# Reshaping a Minibinder on a Ferritin/DPS Domain, One Substitution at a Time

## The starting design and how it sits

The target is a ferritin/DPS domain-containing protein from Eubacteriales; many members of the ferritin family store iron. The binder is a minibinder of 65 residues. The structures and the binding effects described here are all computed, and none has been measured.

Target sequence: MNRIQYSILANPDSFPVIHSNWYPPVAVAKKNLQYAEILTPDLASAASEMTTVHQYLYQSWTLSNDYRTIRRVIQRIAVVEQHHFTIIGQLIALLGGRPECRSLEPGSYWCGNMVDYDCDLRTLLSKNAESEQFAAQAYAAQAKEINDPHVSKMLARLSLDEKLHHKIFSDFLSQIPEQPIC

Starting design: QSLRAAVLEHILVYLMAKGGDPATERLLEKVGEAEDDPEFQELLDEISEMTFEEAMERVRELLSR

The binder sits on two neighbouring parts of the target. One is a loop stretch from Asp13 to Val26, rich in nonpolar and aromatic side chains. The other is a helical surface with Arg72, Arg76, Val79 and His83.

Most contacts come from the binder's first helix. Val7, His10 and Ile11 pack against target Trp22, and Val13 reaches Ile18 and His83. At the helix end, the backbones of Ala17, Lys18 and Gly19 hydrogen-bond to Arg76 and Arg72. Binder Gln1 holds target Val26, while Phe52 and Ala55, from the fourth helix, also pack on Trp22.

Each trial changes the working design, meaning the best design so far. A substitution is carried forward only if the prediction improves.

## Trial 1: E9F

Q: Binder Glu9, on the first helix, only just reaches target His83. What happens when E9F replaces its acid with a large aromatic ring?

A: A large predicted loss, so Glu9 stays. The model no longer settles on a reliable placement for the binder, which leaves no new contacts to read. The slight contact made by Glu9 doesn't explain so big a drop.

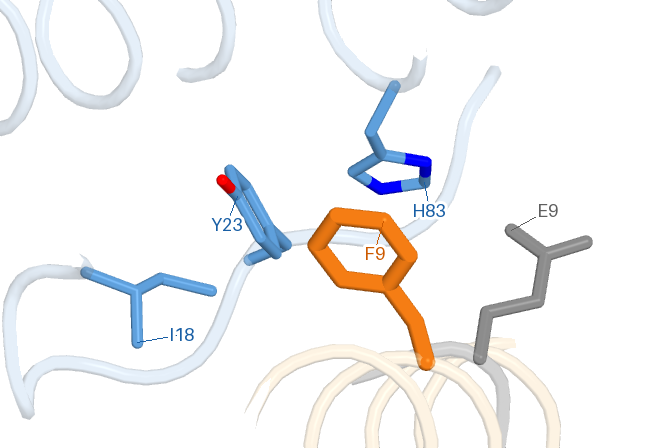
Close-up of E9F, with the variant laid onto the earlier design's pose, near target Ile18, Tyr23 and His83; the old side chain is gray, the new one orange and the target blue. Here and below, any dashes link polar atoms that lie close in one sampled model; the description keeps to bonds found in a majority of the models.

## Trial 2: Q1L, E9L, K18R, T51L

Q: Four substitutions arrive together. Binder Gln1 packs on target Val26 and hydrogen-bonds to its backbone through both side chain and backbone. Glu9 grazes His83, the backbone of Lys18 hydrogen-bonds to Arg72, and Thr51 lies at the edge of Trp22. Does the set improve binding?

A: It is expected to hurt binding badly, and the working design is unchanged. Again the model finds no dependable pose. Leucine at position 1 cannot make the side-chain hydrogen bond of glutamine, but the trial cannot say which of the four does the damage.

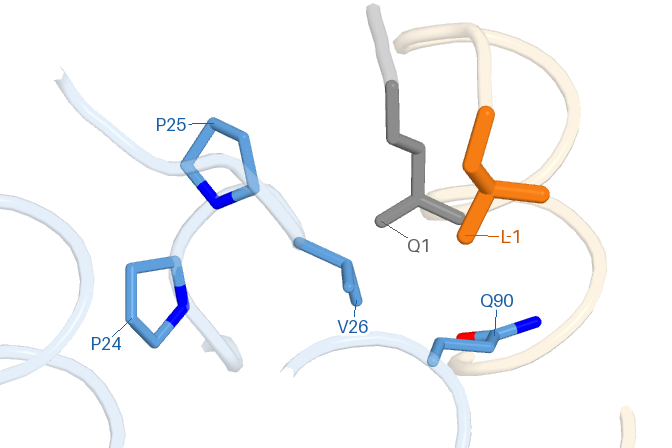
Close-up of Q1L, near target Pro24, Pro25, Val26 and Gln90.

## Trial 3: H10Q

Q: Binder His10 sits mid-helix, packed on target Trp22 and Tyr23, with a side-chain hydrogen bond to the backbone of Tyr23. Can glutamine, which is also polar, take over through H10Q?

A: The prediction is a large loss, and His10 is kept. No trustworthy pose emerges, so the new contacts are unknown. A likely reason is that glutamine can hydrogen-bond but lacks the aromatic ring that histidine lays against Trp22 and Tyr23.

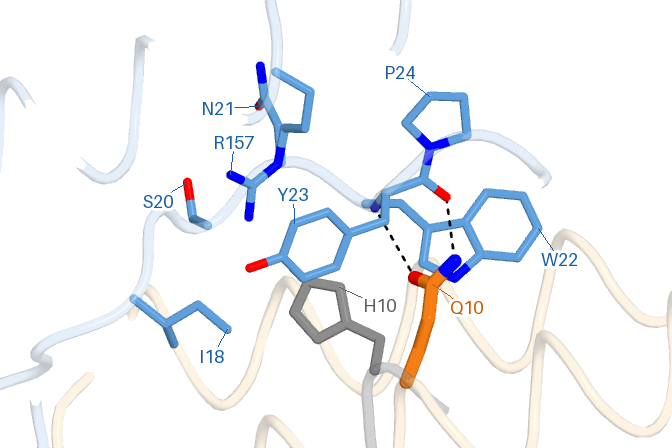
Close-up of H10Q, near target Ile18, Ser20, Asn21, Trp22, Tyr23, Pro24 and Arg157.

## Trial 4: F52L

Q: Binder Phe52, on the fourth helix, packs on target Trp22. Does F52L, which trades the ring for a smaller nonpolar side chain, matter?

A: Hardly: predicted binding stays about level, and Phe52 remains in the working design. Leu52 still packs on Trp22 and also meets Ser20. Both side chains are nonpolar, which probably lets either one cover the tryptophan.

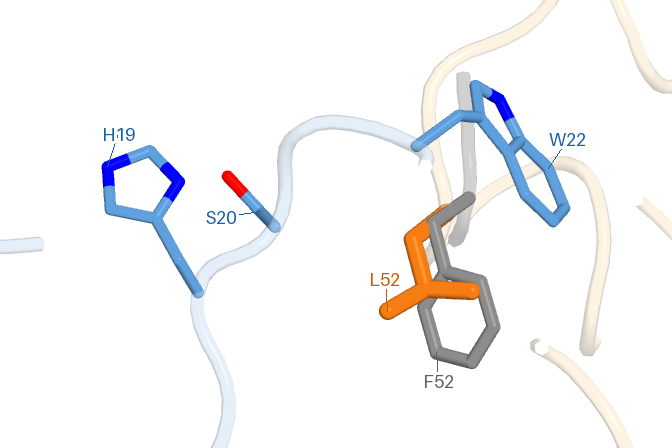
Close-up of F52L, near target His19, Ser20 and Trp22.

## Trial 5: A17Q

Q: Binder Ala17, near the end of the first helix, packs on target Val79, and its backbone hydrogen-bonds to Arg76. What does the longer, polar side chain of A17Q bring?

A: A predicted gain, and A17Q joins the working design. Gln17 packs on Val17, Ile18, Arg76 and Val79, and its side chain hydrogen-bonds to Arg76. Next to it, the side chain of Lys18 now hydrogen-bonds to the backbone of Asp13, although its positive charge lies close to that of Arg76. The added reach and polarity of glutamine plausibly account for the gain.

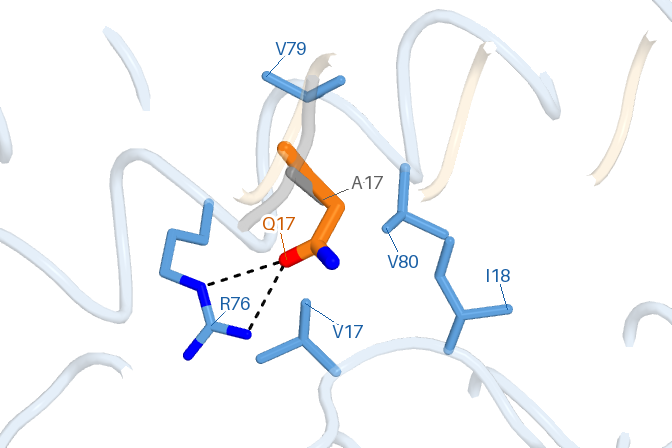
Close-up of A17Q, near target Val17, Ile18, Arg76, Val79 and Val80.

## Trial 6: Q1M

Q: In the working design, binder Gln1 packs on target Pro25 and Val26, and its side chain hydrogen-bonds to the backbone of Val26. Would a flexible nonpolar side chain, through Q1M, serve this end better?

A: Binding is expected to suffer heavily, so Gln1 stays for now. Met1 still packs on Val26 and pairs with it backbone to backbone, but the contact with Pro25 and the side-chain hydrogen bond are gone. Methionine's side chain cannot replace that bond, which may be part of the cost.

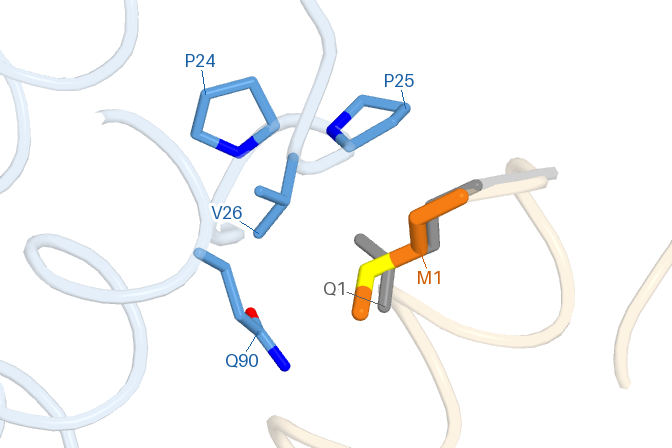
Close-up of Q1M, near target Pro24, Pro25, Val26 and Gln90.

## Trial 7: V7T

Q: Binder Val7 packs on target Trp22 from the first helix. V7T keeps nearly the same size but adds a hydroxyl group. Does that change anything?

A: It is expected to help, and V7T is carried forward. Thr7 packs on Trp22 just as valine did, and no other contact is seen to change. The contacts therefore don't explain the gain.

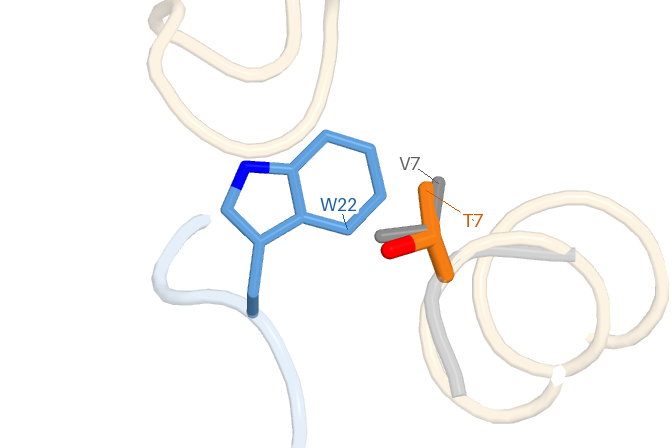
Close-up of V7T, near target Trp22.

## Trial 8: L3Q

Q: Binder Leu3, at the start of the first helix, makes only slight contact with target Pro25. What if L3Q puts a polar side chain there?

A: Predicted binding is essentially unchanged, and Leu3 is retained. Gln3 does find partners, with a side-chain hydrogen bond to the backbone of Tyr23 and packing on Pro25. Meanwhile binder Ala6 loses its own packing on Pro25, which may offset part of the benefit.

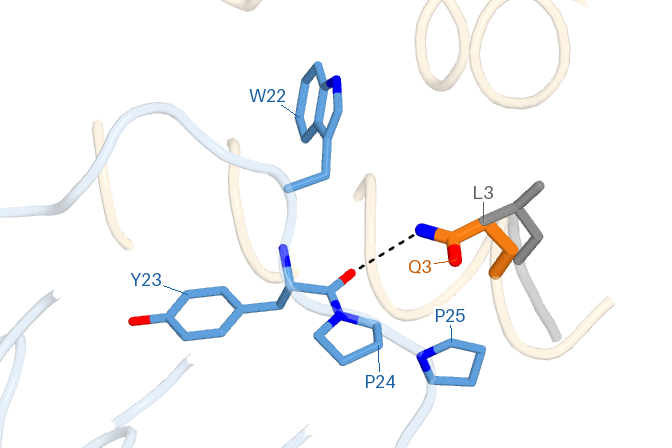
Close-up of L3Q, near target Trp22, Tyr23, Pro24 and Pro25.

## Trial 9: S2W

Q: Binder Ser2 is a small loop residue just within reach of target Pro25. Can S2W use a broad aromatic side chain to grip more of the surface?

A: The model predicts a large loss, and Ser2 stays. Trp2 does pack on Pro25 and Ala27, yet neighbouring Gln1 gives up its packing on Val26 and its hydrogen bonds to that residue. The likeliest reading is that the bulk of tryptophan displaces the end of the binder.

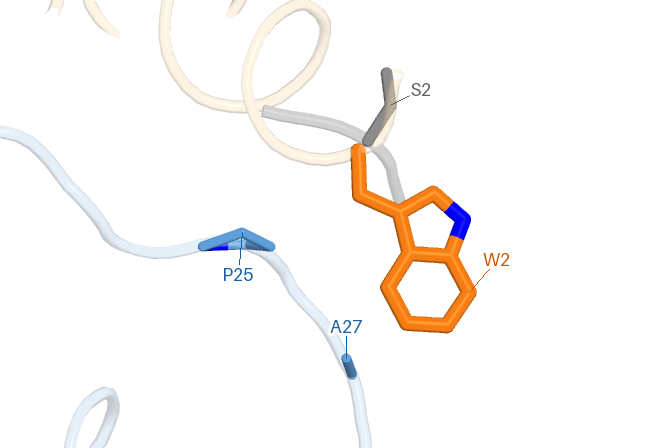
Close-up of S2W, near target Pro25 and Ala27.

## Trial 10: Q17R

Q: Binder Gln17, gained in Trial 5, packs on target Val17, Arg76 and Val79 and hydrogen-bonds to Arg76 through its side chain. Does Q17R, longer still and positively charged, do more?

A: Far from it: a large loss is predicted, and Gln17 is kept. The binder's placement becomes unreliable, so no contacts can be listed. Repulsion is a reasonable suspect, since arginine would add positive charge beside Arg76 and Arg72.

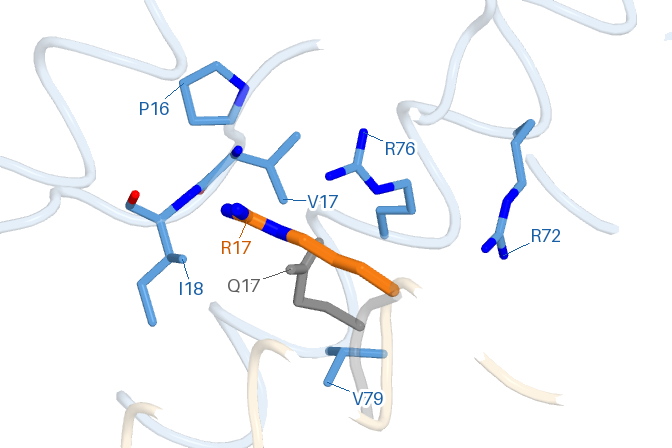
Close-up of Q17R, with the variant laid onto the earlier design's pose, near target Pro16, Val17, Ile18, Arg72, Arg76 and Val79.

## Trial 11: Q1M, L3Q, V59L, L62F

Q: Two earlier substitutions return, along with two new ones. Binder Gln1 packs on target Pro25 and Val26 and hydrogen-bonds to Val26, and Leu3 barely meets Pro25. Val59 and Leu62, on the fourth helix, have no steady contact with the target. How does the group fare?

A: A predicted gain, and all four enter the working design. Met1 packs on Pro25 and Val26 without the hydrogen bonds. Gln3 hydrogen-bonds to the backbone of Tyr23 and packs on Pro25, while Ala6 loses Pro25. Phe52 adds Ser20, and Leu59 and Phe62 still make no steady target contact. Q1M alone did badly and L3Q alone changed little, so the gain belongs to the group, and its source is unresolved.

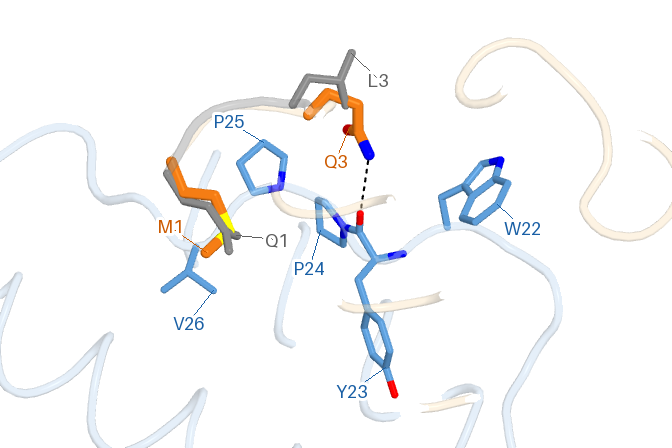
Close-up of Q1M and L3Q, near target Trp22, Tyr23, Pro24, Pro25 and Val26.

## Trial 12: K18P

Q: Binder Lys18 hydrogen-bonds to the backbone of target Asp13 through its side chain and to Arg72 through its own backbone, with its charge close to Arg76. What does K18P do to this corner?

A: A plain loss is predicted, and Lys18 remains. Pro18 keeps the backbone link to Arg72 and packs on Val79, and binder Tyr14 and Met16 pick up Ile18 and Val79. But Gln17 loses its packing on Val17 and Val79 and its side-chain bond to Arg76. Proline's side chain also cannot make lysine's bond to Asp13, a probable part of the cost.

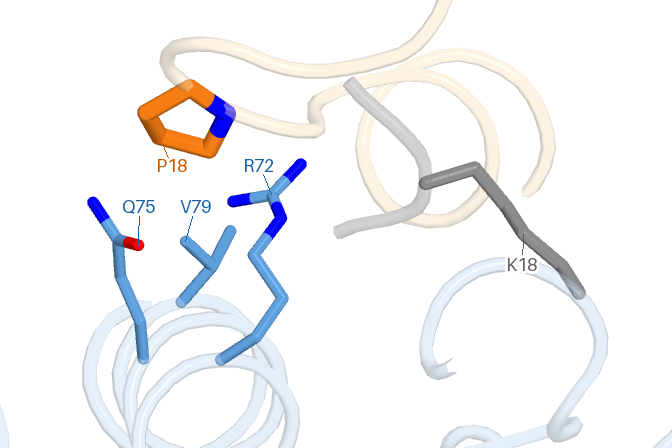
Close-up of K18P, with the old binder laid onto the new pose, near target Arg72, Gln75 and Val79.

## Trial 13: K18E

Q: The same binder Lys18 bonds to Asp13 and Arg72 while its positive charge crowds target Arg76. Does K18E, which reverses that charge, settle the matter?

A: It is expected to hurt a great deal, so Lys18 is kept. Glu18 does form a salt bridge with Arg76 and keeps its backbone bond to Arg72, and Gln17 gains Ile18. However, the side-chain bond to Asp13 is lost, as is a backbone bond from Gln17 to Arg72. The new salt bridge apparently doesn't repay those losses.

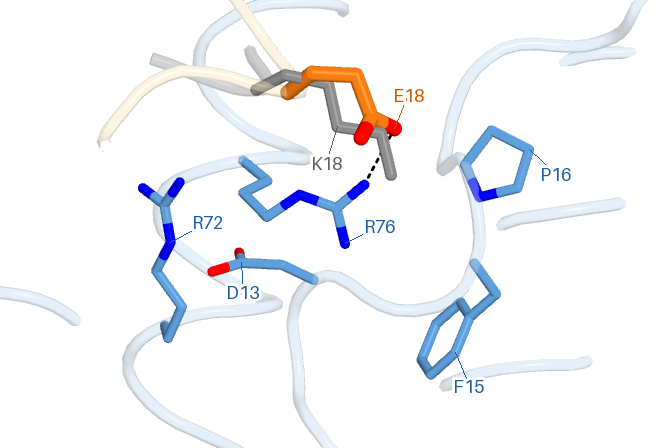
Close-up of K18E, near target Asp13, Phe15, Pro16, Arg72 and Arg76.

## Trial 14: G19E

Q: Binder Gly19, in the loop after the first helix, touches the target only through a backbone hydrogen bond to Arg72. Does G19E, with its acidic side chain, add anything?

A: No real change is predicted, and Gly19 stays. Glu19 keeps the backbone bond, but its side chain makes no contact of its own, while Gln17 loses a backbone bond to Arg72. An acid that finds no partner would be expected to add little.

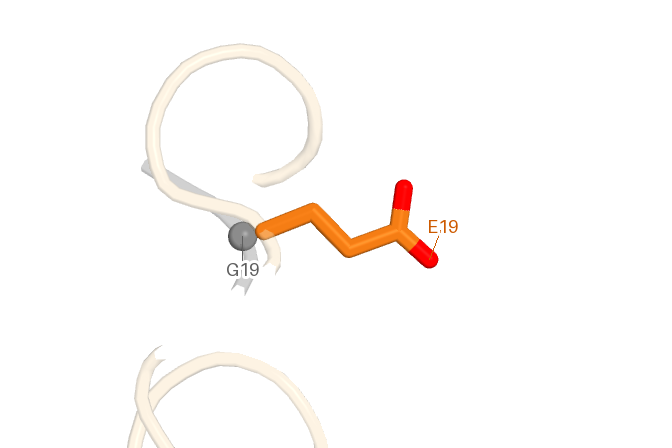
Close-up of G19E, where no target residue is close enough to be drawn.

## Trial 15: I47V

Q: Binder Ile47, on the third helix, lies at the fringe of target Trp22. Does I47V, which trims one carbon, register?

A: Predicted binding holds steady, and Ile47 is retained. Val47 has the same marginal contact with Trp22. Such a small change between nonpolar side chains at the rim plausibly has little to act on.

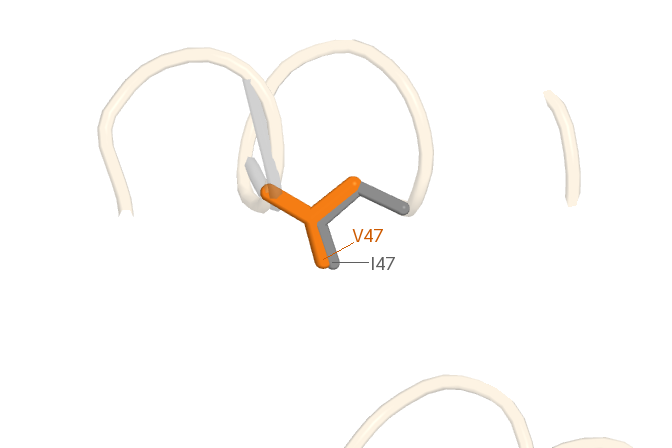
Close-up of I47V, where no target residue is close enough to be drawn.

## Trial 16: F52E

Q: Binder Phe52 now packs on both Ser20 and Trp22 of the target. What follows if F52E puts a charged side chain there?

A: A predicted loss, plain but not among the largest, and Phe52 is kept. Glu52 still packs on Ser20 but no longer on Trp22, and Gln17 loses a backbone bond to Arg72. A charged group is a poor match for the nonpolar face of tryptophan, which probably contributes.

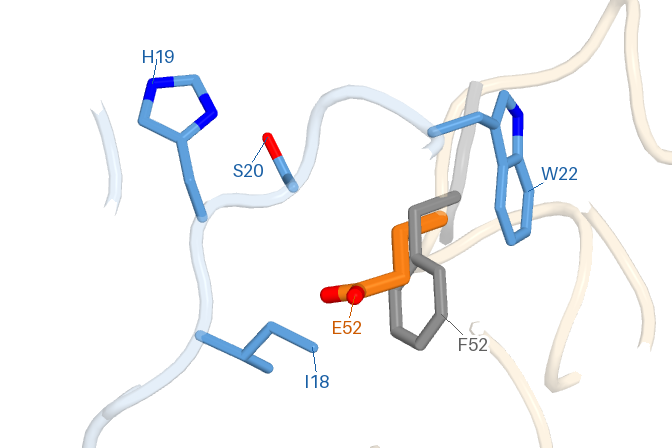
Close-up of F52E, near target Ile18, His19, Ser20 and Trp22.

## Trial 17: Q17M, K18A, G19A, F52Y

Q: Four binder positions change at once. Gln17 packs on target Val17, Arg76 and Val79 and hydrogen-bonds to Arg76 and Arg72. Lys18 bonds to Asp13 and Arg72, the backbone of Gly19 bonds to Arg72, and Phe52 packs on Ser20 and Trp22. Can the simpler side chains and the tyrosine hold the site?

A: A large loss is predicted, and none of the four is adopted. Met17 packs well, adding Ile18, but has no side-chain bond to Arg76. Ala18 only skims Arg72, Ala19 keeps its backbone bond, and Tyr52 loses Trp22. Elsewhere Glu9 gains His83, while Gln3 loses its bond to Tyr23. Fewer polar links may matter, but the blame cannot be divided.

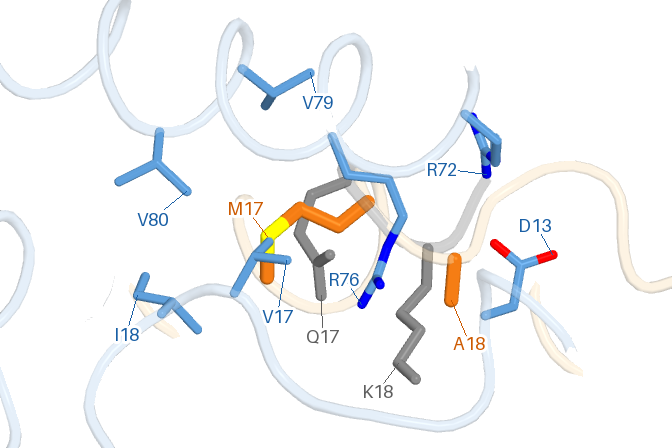
Close-up of Q17M and K18A, near target Asp13, Val17, Ile18, Arg72, Arg76, Val79 and Val80.

## The best design

The best design is the one standing after Trial 11, with A17Q, V7T, Q1M, L3Q, V59L and L62F. It carries a large predicted gain over the start.

Best design: MSQRAATLEHILVYLMQKGGDPATERLLEKVGEAEDDPEFQELLDEISEMTFEEAMERLREFLSR

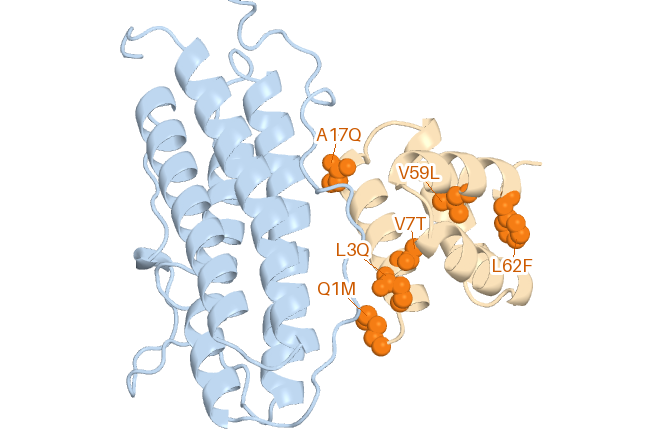
The whole final complex, with the target pale blue, the binder pale orange and the side chains that differ from the start shown as orange spheres.

## What this target wants from a binder

The predictions favor a first helix that covers the target's Trp22 loop and ends among its arginines. At Trp22, position 10 appears to need histidine, which combines a ring with hydrogen bonding; glutamine fails there. Position 52 suits a nonpolar side chain, as phenylalanine and leucine score alike and glutamate loses the tryptophan. Threonine is favored over valine at position 7, for reasons the contacts don't show.

Near Arg76, the predictions favor a long, neutral, polar side chain at position 17. Glutamine improves on alanine, and arginine, with its extra positive charge, does badly. Position 18 favors lysine, whose side chain reaches the backbone of Asp13. Proline and glutamate both lose that bond, and even a salt bridge to Arg76 doesn't rescue glutamate.

At the binder's start, the lesson is less certain. Methionine at position 1 hurts alone but belongs to a group that helps, so it is best judged together with its neighbours. Glutamine at position 3 makes good contacts yet changes little by itself. Position 2 is better small than filled with tryptophan.

The predictions advise against a large aromatic at position 9, though the contacts don't say why. Positions 19 and 47 tolerate the single changes tried, so they offer little leverage.